The starting design is an antibody Fv modelled against molybdopterin-guanine dinucleotide biosynthesis protein B from Bacillaceae.

Target sequence: MAMGVNPVILQIVGYQNSGKTTLMCQLIEEATRHNLRVGTMKHHGHGGKPDSASLNKDSDKHYAAGAVASAVEGAGVLQLTAQLNQDDPEGLLAVLQAMPLDLILIEGYKHWPYPKVVLLKNQQDEKLLEQVNHTIAVVSLEERPQMTTYPVFLRGDEEQLLLWLVSYIRRQQHA

Starting design: VH: EVQLVESGGGLVQPGKSLKLSCEASGFKFDAFDMHWVRQAPGRGLESVAYITNYLGKTKYADAVKGRFTVSRDNAKNLLFLQMNILKSEDTAMYYCAREGMGLDYWGQGTMVTVSS VL: DIQMTQSPSSLPASLGDRVTINCQASQDVRNLLNWYQQKPGKAPKLLIYYAKNLADGVPSRFSGSGSGRDSSFTISSLESEDIGSYYCQQDLYYPFTFGPGTKLEIK

Structure prediction before any mutation:
């Protein structure tokens, strides 16, 4: 696997209940059908640390004792807990970029600087477009707005959206 | 209204250089990948180059690699094609096109004639 | 490079006819195939994207179908403004290759 190829980075952003996780899963499935190796990252939106499902594993003991990063591997599956600088998007993504990935999909982190698909539930959500940078597409639950400033999809246009996103991703690869 | 306006075409001698420009308006230029497509007189359409919206990554047709350079200025809504070491087979109408779903908007083209 | 072919290269037809143009790719391009119309002296115009989807503002008499290596483009009832050349383009692998074109003429 070539570690020298930088993955395409794409964010999916939107307010609560805008369908981010559904689109994330749909895009992972479509990208995998096109033989893209996908990594993901999600912002834990309620603050604080993500919940741990592991209890008192040796790697959890190492971390509690003061290790800044603790990993466990079994049968080719890695679990990692690490203290990282939450204000450094490139530092956070560098952990994933150690993997031979073609695509990193990020759910949330709306103020991060990467290309974004912006999901809108309704017209009030349109203010999000002014709060983020690098919008490449807008997905609207409601009636399609008459705009040509971005590619616009209705939520029901899933096949067109997914084909467009894969085409976009391929154009960004190895350009 | 989406508009793309090419300029910079003309008559040039083989081996010389020419720089084409495309001015975009009516859309968020930095949200779109941009393309140059050419058409020799009486012939079909041929992809020349594209440049991505985010990192400015570029791709070139084999016939122009090493001779042509595509670039963009997102602050000024400009797309460029620097054409070096021009050959008679580069004679064509050059179109600027936007990548939406397909190449959904095209300029009117600017003609480049390479003749000794 | 993916080679694209079109048939027929020239297509004389009468007003009201159903017209079909075929496009073949040298390898699988899935659904990532577009159709363009070029009227004499004008820039190309996108009609169909991703095999079957009408571009904004394109009349419903235009349609597309197919996938993989084989696609087709149909005008259900030919109108006088439909005169021009028609090009397919695969949109999966760079260079995004166009077919050689089909010249549609009213006889």
């Amino acid at each position: 696997m070539a570690m020298g190829v930088n993955p395409v980075i794409l964010q999916i952003v939107g307010y609560q209940n805008s369908g981010k996780t559904t689109l994330m899963c749909q895009l992972i499935e479509e990208a995998t059908r096109h033989n893209l190796r996908v990594g993901t990252m999600k912002h834990h939106g309620h603050g604080g640390k993500p919940d741990s499902a592991s209890l008192n594993k040796d790697s959890d003991k190492h971390y509690a004792a003061g290790a800044v990063a603790s990993a466990v591997e079994g049968a080719g599956v890695l679990q990692l807990t690490a203290q990282l600088n939450q204000d450094d998007p490139e530092g956070l993504l560098a952990v994933l970029q150690a993997m031979p990935l073609d695509l990193i999909l990020i759910e949330g982190y709306k103020h991060w600087p990467y290309p974004k698909v912006v999901l809108l539930k309704n017209q009030q959500d349109e203010k999000l477009l002014e709060q983020v940078n690098h919008t490449i597409a807008v997905v609207s639950l409601e009636e399609r707005p008459q705009m040509t400033t971005y590619p616009v999809f209705l939520r029901g246009d899933e096949e067109q959206l997914l084909l467009w996103l894969v085409s976009y991703i391929r154009r960004q690869q190895h350009a | 209204e989406v508009q793309l306006v090419e300029s910079g075409g003309g008559l040039v001698q083989p081996g010389k250089s020419l720089k084409l420009s495309c001015e975009a308006s009516g859309f968020k230029f930095d949200a779109f990948d941009m393309h140059w497509v050419r058409q020799a007189p009486g012939r079909g359409l041929e992809s020349v180059a594209y440049i991505t919206n985010y990192l400015g990554k570029t791709k070139y047709a084999d016939a122009v690699k090493g001779r042509f350079t595509v670039s963009r200025d997102n602050a000024k809504n400009l797309l460029f094609l620097q054409m070096n070491i021009l050959k008679s087979e580069d004679t064509a109408m050059y179109y600027c096109a936007r990548e939406g779903m397909g190449l959904d908007y095209w300029g009117q083209g600017t003609m480049v004639t390479v003749s000794s | 490079d993916i080679q694209m072919t079109q048939s027929p290269s020239s297509l004389p037809a009468s007003l009201g006819d159903r017209v079909t143009i075929n496009c073949q790719a040298s390898q699988d391009v899935r659904n990532l195939l577009n159709w363009y119309q070029q009227k004499p002296g004008k820039a190309p115009k996108l009609l169909i994207y991703y095999a079957k989807n009408l571009a904004d503002g394109v009349p419903s008499r235009f349609s597309g179908s197919g996938s993989g290596r084989d696609s087709s483009f149909t005008i259900s009832s030919l109108e006088s403004e439909d005169i021009g050349s028609y090009y397919c383009q695969q949109d999966l692998y760079y260079p995004f290759t166009f077919g050689p074109g089909t010249k549609l003429e009213i006889k």

All structures and binding outcomes here are computed predictions, not measurements. Binder residues carry H: (heavy) or L: (light) and are numbered sequentially along each chain. Target residues have no prefix.

The Fv sits across the target's C-terminal helix. H:D33 and H:E99 form salt bridges with R171, while H:M101 and L:Y50 pack against W164. CDR-H1 lies along the loop at T149 to P151, and CDR-L2 meets E159 and Q160. Each trial is compared with the reference, the best design so far.

## Trial 1

Is predicted binding better after H:H35M and L:N31D, or not?

Result: Not. It is far worse, and both edits are dropped.

H:H35 only grazes R171, and L:N31 grazes E159 and L163. The variant has no reliable pose, so its contacts are unknown. Aspartate may repel E159, but the heavy-chain edit could also be responsible.

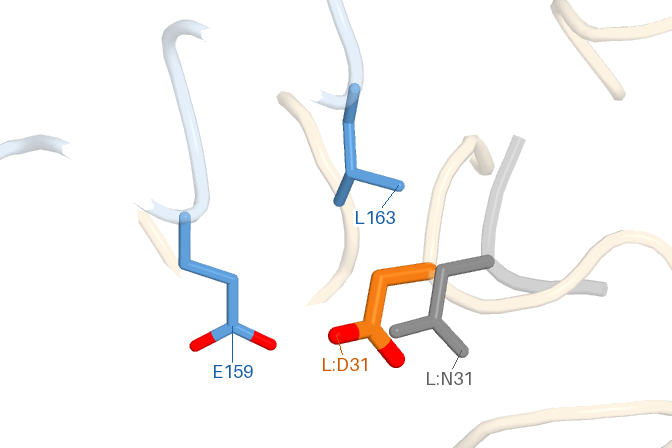
L:N31D beside E159 and L163, with the old side chain gray, the new one orange and target residues blue. Each close-up shows one of several predicted models, with close polar atoms joined by dashes; the text goes by what most predictions agree on, which may be fewer bonds.

## Trial 2

With H:G100F and L:D91E, would you expect a stronger or weaker binder?

Result: Stronger, in the prediction. This becomes the reference.

In CDR-H3, glycine's backbone hydrogen bond to W164 gives way to a ring packed against P151, F153 and W164. In CDR-L3, aspartate just brushes S167, whereas the longer glutamate forms a salt bridge with R171. Either gain could outweigh the backbone hydrogen bonds that CDR-H1 loses to T148 and T149.

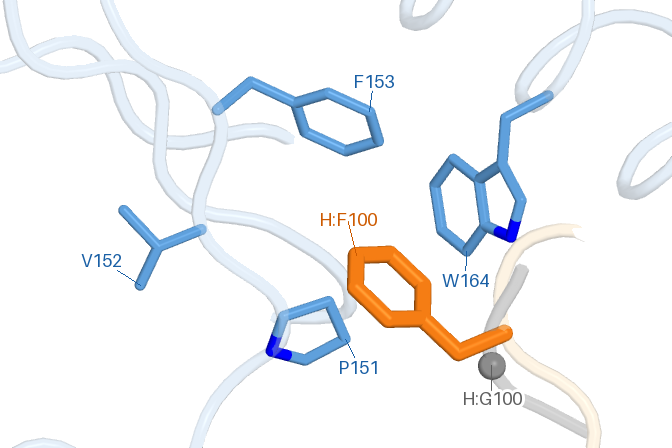
H:G100F with P151, F153 and W164.

## Trial 3

Do L:N31L and L:F96Y favour or disfavour predicted binding?

Result: They strongly favour it, and both join the reference.

L:N31, which hydrogen-bonds to E159 in the preceding design, becomes a leucine packed against E159 and L163. Tyrosine's hydroxyl lets L:96 hydrogen-bond to R171, where phenylalanine only packs. L:E91 also gains a hydrogen bond to S167. Covering L163 and bonding to R171 both plausibly help, though their shares are unknown.

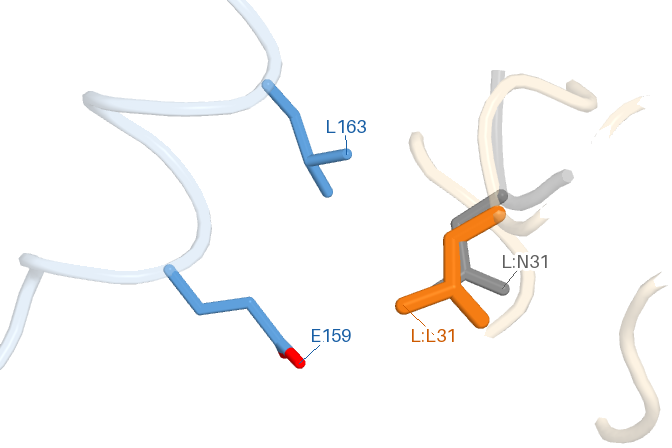
L:N31L beside E159 and L163.

## Trial 4

Does the variant with H:A31I and H:E99Q enhance modelled binding?

Result: Yes, it enhances binding and becomes the reference.

H:A31 has no steady contact in the preceding design, while isoleucine reaches the rings of Y150 and P151. H:Q99 still packs on R171 but gives up the salt bridge. With H:D33 and L:E91 already pairing with that arginine, further negative charge may be unnecessary.

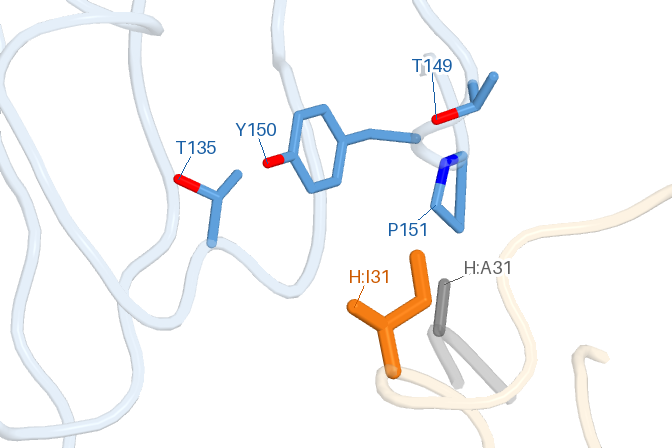
H:A31I beside T149, Y150 and P151.

## Trial 5

Should I prioritize L:L31K and L:L92Y when choosing binders to make?

Result: No particular reason; predicted binding is about unchanged. The reference stays.

Lysine keeps the packing on L163 and adds a salt bridge to E159. L:L92 skims H34 and R170, whereas tyrosine packs and hydrogen-bonds with both. However, L:R30 loses its salt bridge to E30. The added polar contacts may only repay the cost of displacing water.

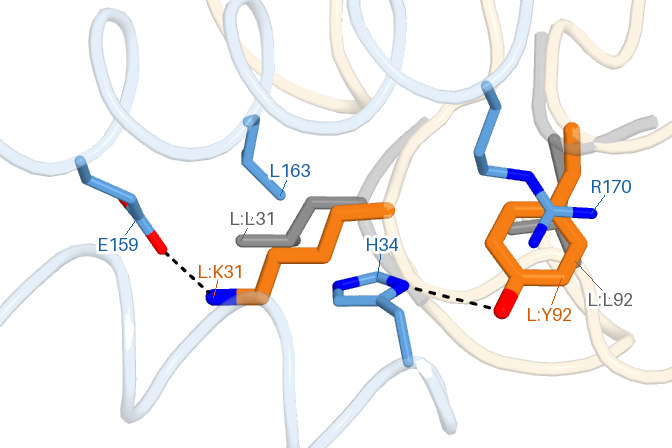
L:L92Y and L:L31K with H34, E159, L163 and R170.

## Trial 6

Is predicted binding enhanced by H:F100L and L:R30Y?

Result: No, it is essentially unaltered. Neither edit is kept.

Leucine at H:100 retains P151 and W164 but loses F153, suggesting that a smaller hydrophobe can serve. Tyrosine at L:30 keeps the packing on H34 but loses arginine's hydrogen bond there and its salt bridge to E30. Removing a positive charge near R33 may compensate.

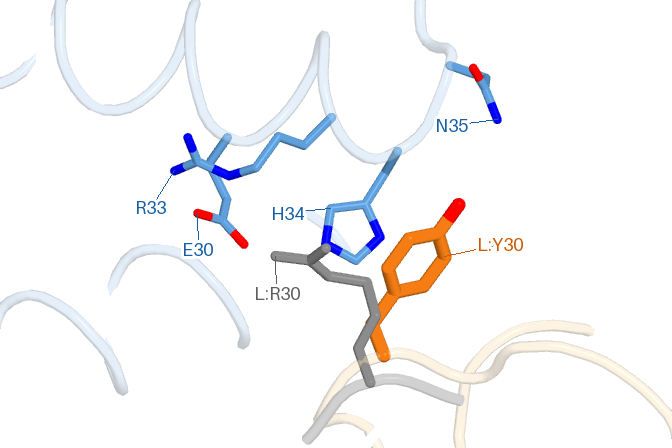
L:R30Y beside E30, R33 and H34.

## Trial 7

Is modelled binding better after H:Y50K and L:Y93G, or not?

Result: Not. It is much worse, so the reference stands.

Lysine preserves tyrosine's hydrogen bond to the R171 backbone but loses the packing, and L:Y96 stops packing on R171 too. Glycine at L:93 abandons R170. Positive charge beside these arginines is a plausible cause, as is a floppier CDR-L3.

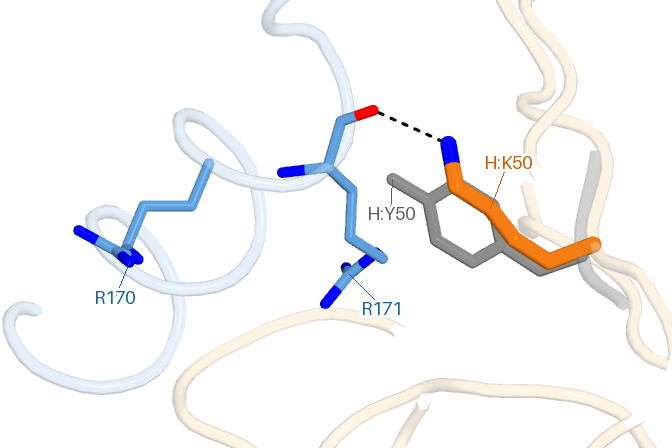
H:Y50K beside R170 and R171.

## Trial 8

With H:K59R and L:Y50F, would you expect a stronger or weaker binder?

Result: Neither; the prediction is comparable to before. Both edits are set aside.

H:K59 only grazes the target's tail. Arginine hydrogen-bonds to the backbone of Q173 and H174 and packs on A175, but a chain end may be too mobile to reward this. Phenylalanine at L:50 packs on L163 and W164 as tyrosine does, so the hydroxyl looks dispensable.

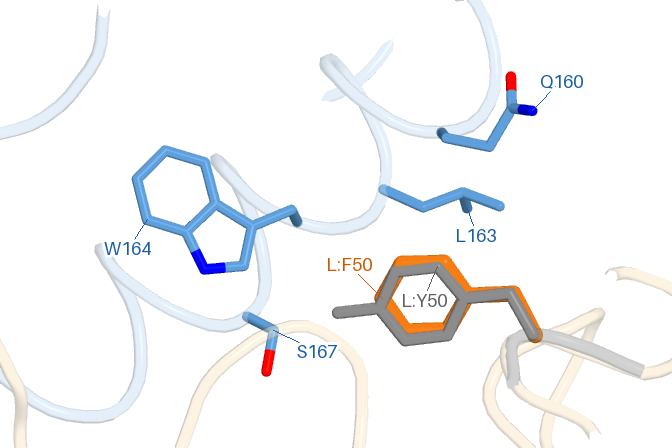
L:Y50F with Q160, L163, W164 and S167.

## Trial 9

Do H:Q99M and L:Y93L favour or disfavour predicted binding?

Result: They do neither, and the reference is unchanged.

Methionine packs on R171 just as glutamine does, so H:99 seems not to need a polar tip. Leucine at L:93 largely loses tyrosine's contact with R170, but neighbouring L:L92 now packs there and may make up for it.

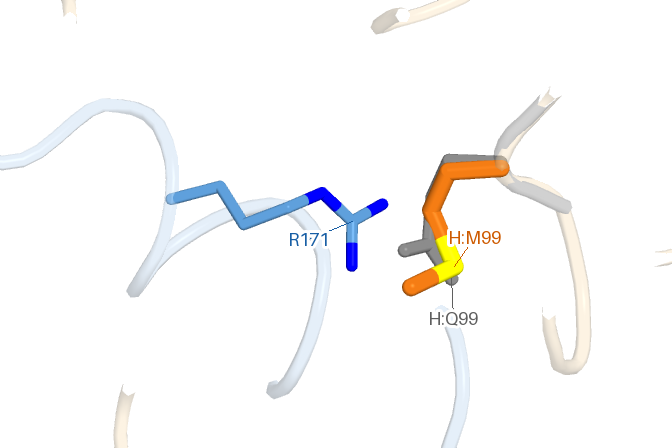
H:Q99M beside R171.

## Trial 10

Does the variant with H:D33L and L:Y50R enhance modelled binding?

Result: No, it reduces binding sharply and is discarded.

H:D33 forms a salt bridge with R171 and a hydrogen bond with Q172, neither of which leucine's side chain can make. Arginine brings charge to where L:Y50 covers the hydrophobic L163 and W164. No dependable pose emerges, and either mismatch could explain that.

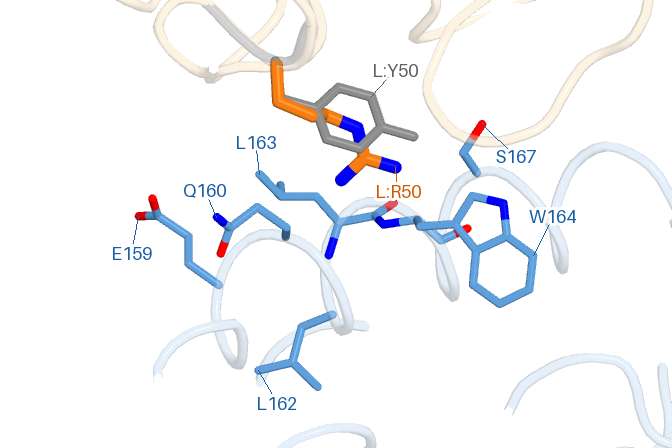
L:Y50R laid onto the reference's pose, near E159, L163 and W164.

## Trial 11

Should I prioritize L:Y50A and L:Y96H?

Result: No, deprioritize them; predicted binding falls. The reference remains.

Alanine at L:50 loses W164 and hardly reaches L163. Histidine at L:96 still packs on R171 but lacks tyrosine's hydrogen bond. Both side chains seem too short for their jobs, though the pairing hides which matters more.

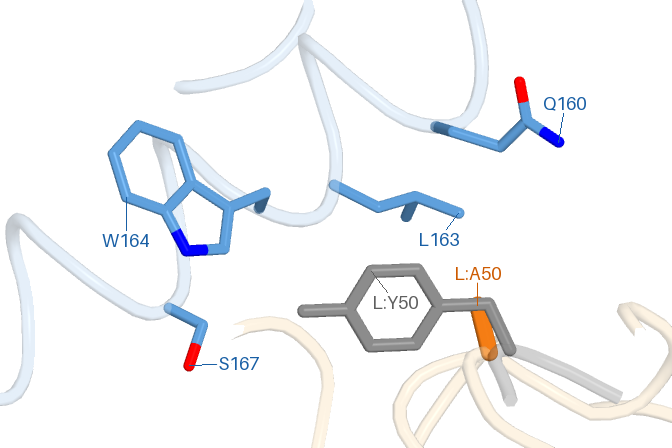
L:Y50A with Q160, L163, W164 and S167.

## Trial 12

Is predicted binding enhanced by H:I31V and H:Y50N?

Result: No, it is much the same, and neither edit carries forward.

Valine keeps Y150 and P151 and also touches I136. Asparagine at H:50 gives up tyrosine's hydrogen bond and nearly all contact with R171, while H:N53 gains hydrogen bonds to Y168 and Q172. Losing this ring is tolerated here, which suggests that trial 7 suffers from lysine itself or from the accompanying glycine.

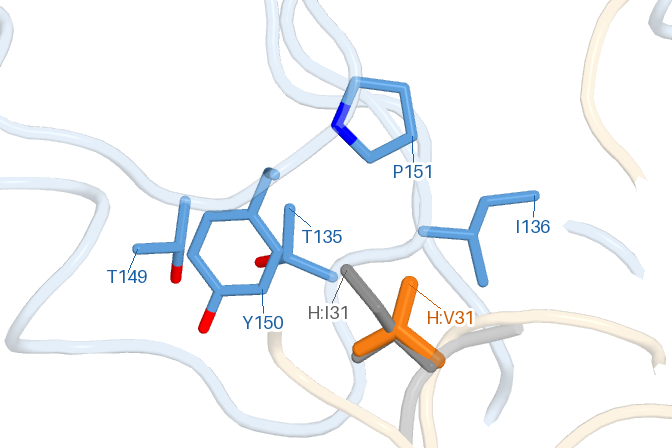
H:I31V with I136, Y150 and P151.

## Trial 13

Is modelled binding better after H:Q99N and L:Y93N, or not?

Result: Not better; about unchanged. The reference holds.

Each asparagine trades packing for a hydrogen bond, H:N99 with R171 and L:N93 with R170. An arginine offers both a hydrocarbon stem and a polar tip, which may make the exchange roughly even. H:T52 also replaces H:D33 in hydrogen-bonding to Q172.

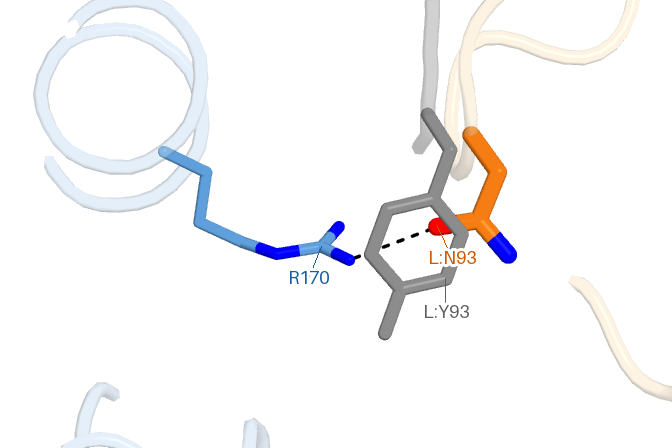
L:Y93N beside R170.

## Trial 14

With H:I31N and L:R30S, would you expect a stronger or weaker binder?

Result: Neither; it is predicted to be comparable, and is not adopted.

Asparagine at H:31 loses P151 but keeps Y150 and hydrogen-bonds to T149, so this loop apparently accepts a polar partner too. Serine at L:30 gives up the E30 salt bridge and only brushes H34 and L163. As in trial 6, relief from repulsion by R33 may offset the loss.

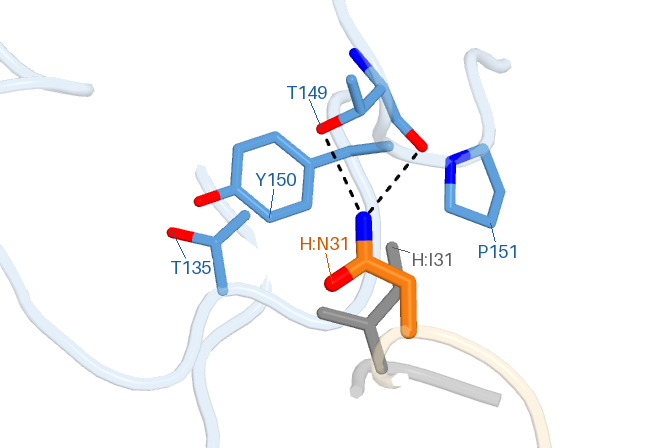
H:I31N beside T149, Y150 and P151.

## Trial 15

Do H:K28P and L:R30Y favour or disfavour predicted binding?

Result: They do neither, so the reference is retained.

Proline at H:28 packs on T149, where lysine packs on Y150. Tyrosine at L:30 again keeps only the packing on H34. A similar outcome with a different partner edit strengthens the inference that L:30 does not need arginine.

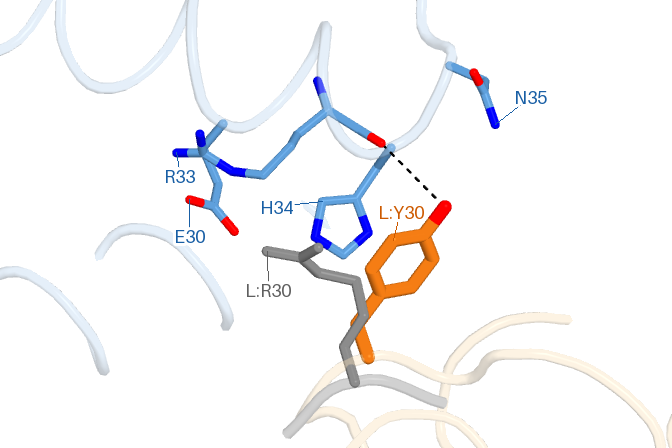
L:R30Y with E30, R33 and H34.

## Trial 16

Does the variant with H:Y54M and L:N53Y enhance modelled binding?

Result: No, binding is practically unaltered. Neither edit is taken up.

Methionine in CDR-H2 retains H134 but loses P115. In CDR-L2, tyrosine keeps the packing on Q160, moves the hydrogen bond from Q160 to E159, and packs on E159 as well. The loss and gain may cancel, or both may be small.

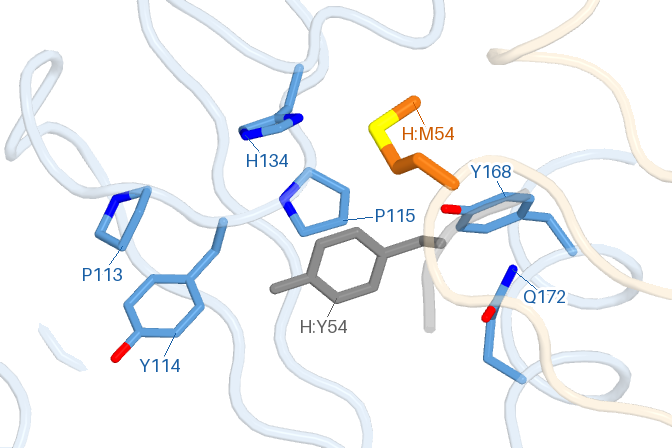
H:Y54M with P113, Y114, P115 and H134.

## Trial 17

Should I prioritize H:D33Q and L:Y49H?

Result: No, deprioritize them; predicted binding falls steeply. The reference stays.

Glutamine can hydrogen-bond but cannot replace the salt bridge from H:D33 to R171. L:Y49 is a framework residue that only skims Q160. As in trial 10, a variant lacking H:D33 has no trustworthy pose. That points to the aspartate's charge, although neither trial changes it alone.

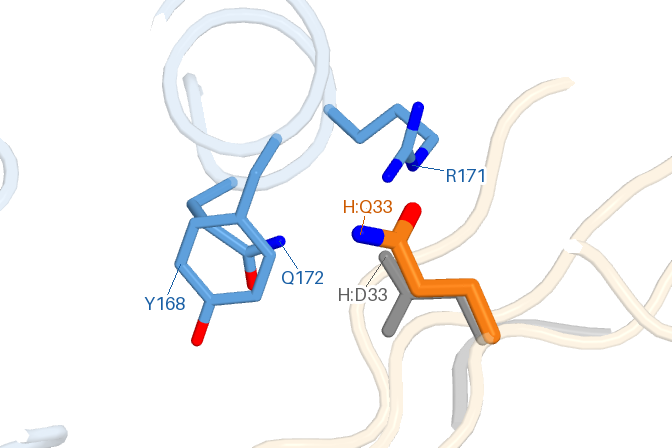
H:D33Q laid onto the reference's pose, near Y168, R171 and Q172.

## The best design and what the target wants

The best design is the reference from trial 4, carrying H:A31I, H:E99Q, H:G100F, L:N31L, L:D91E and L:F96Y. Its interface is modelled with confidence, and it is predicted to bind far better than the start.

Final design: VH: EVQLVESGGGLVQPGKSLKLSCEASGFKFDIFDMHWVRQAPGRGLESVAYITNYLGKTKYADAVKGRFTVSRDNAKNLLFLQMNILKSEDTAMYYCARQFMGLDYWGQGTMVTVSS VL: DIQMTQSPSSLPASLGDRVTINCQASQDVRLLLNWYQQKPGKAPKLLIYYAKNLADGVPSRFSGSGSGRDSSFTISSLESEDIGSYYCQQELYYPYTFGPGTKLEIK

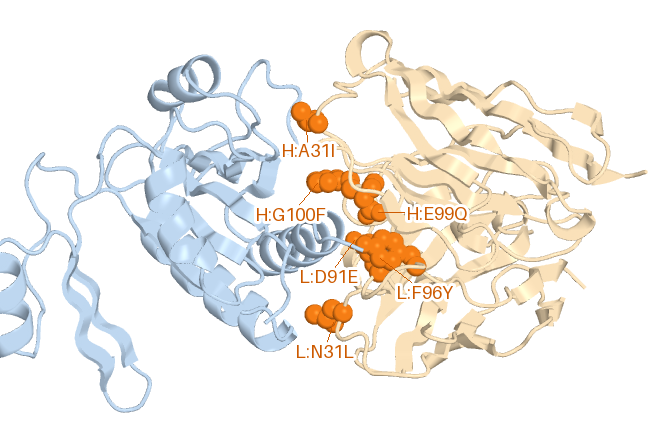
The whole final complex, with the target pale blue, the binder pale orange and side chains that differ from the start as orange spheres.

The predictions favour a binder built around R171, with acidic side chains at H:33 and L:91 and a hydrogen-bonding tyrosine at L:96. H:99 can be neutral, with glutamine, methionine and asparagine all serving.

They also favour hydrophobic cover for P151, F153, L163 and W164: phenylalanine or leucine at H:100, an aromatic ring at L:50, and leucine at L:31, or a lysine that still packs on L163. H:31 accepts isoleucine, valine or asparagine against Y150. Positions H:28, H:54, H:59, L:30, L:53 and L:92 appear tolerant, and extra polar contacts at the rim bring no predicted gain.

Because every edit comes paired, the warnings are inferences. The predictions argue against replacing H:D33, shrinking or charging L:50, shortening L:Y96, and placing lysine at H:50, glycine at L:93, methionine at H:35 or aspartate at L:31 beside E159.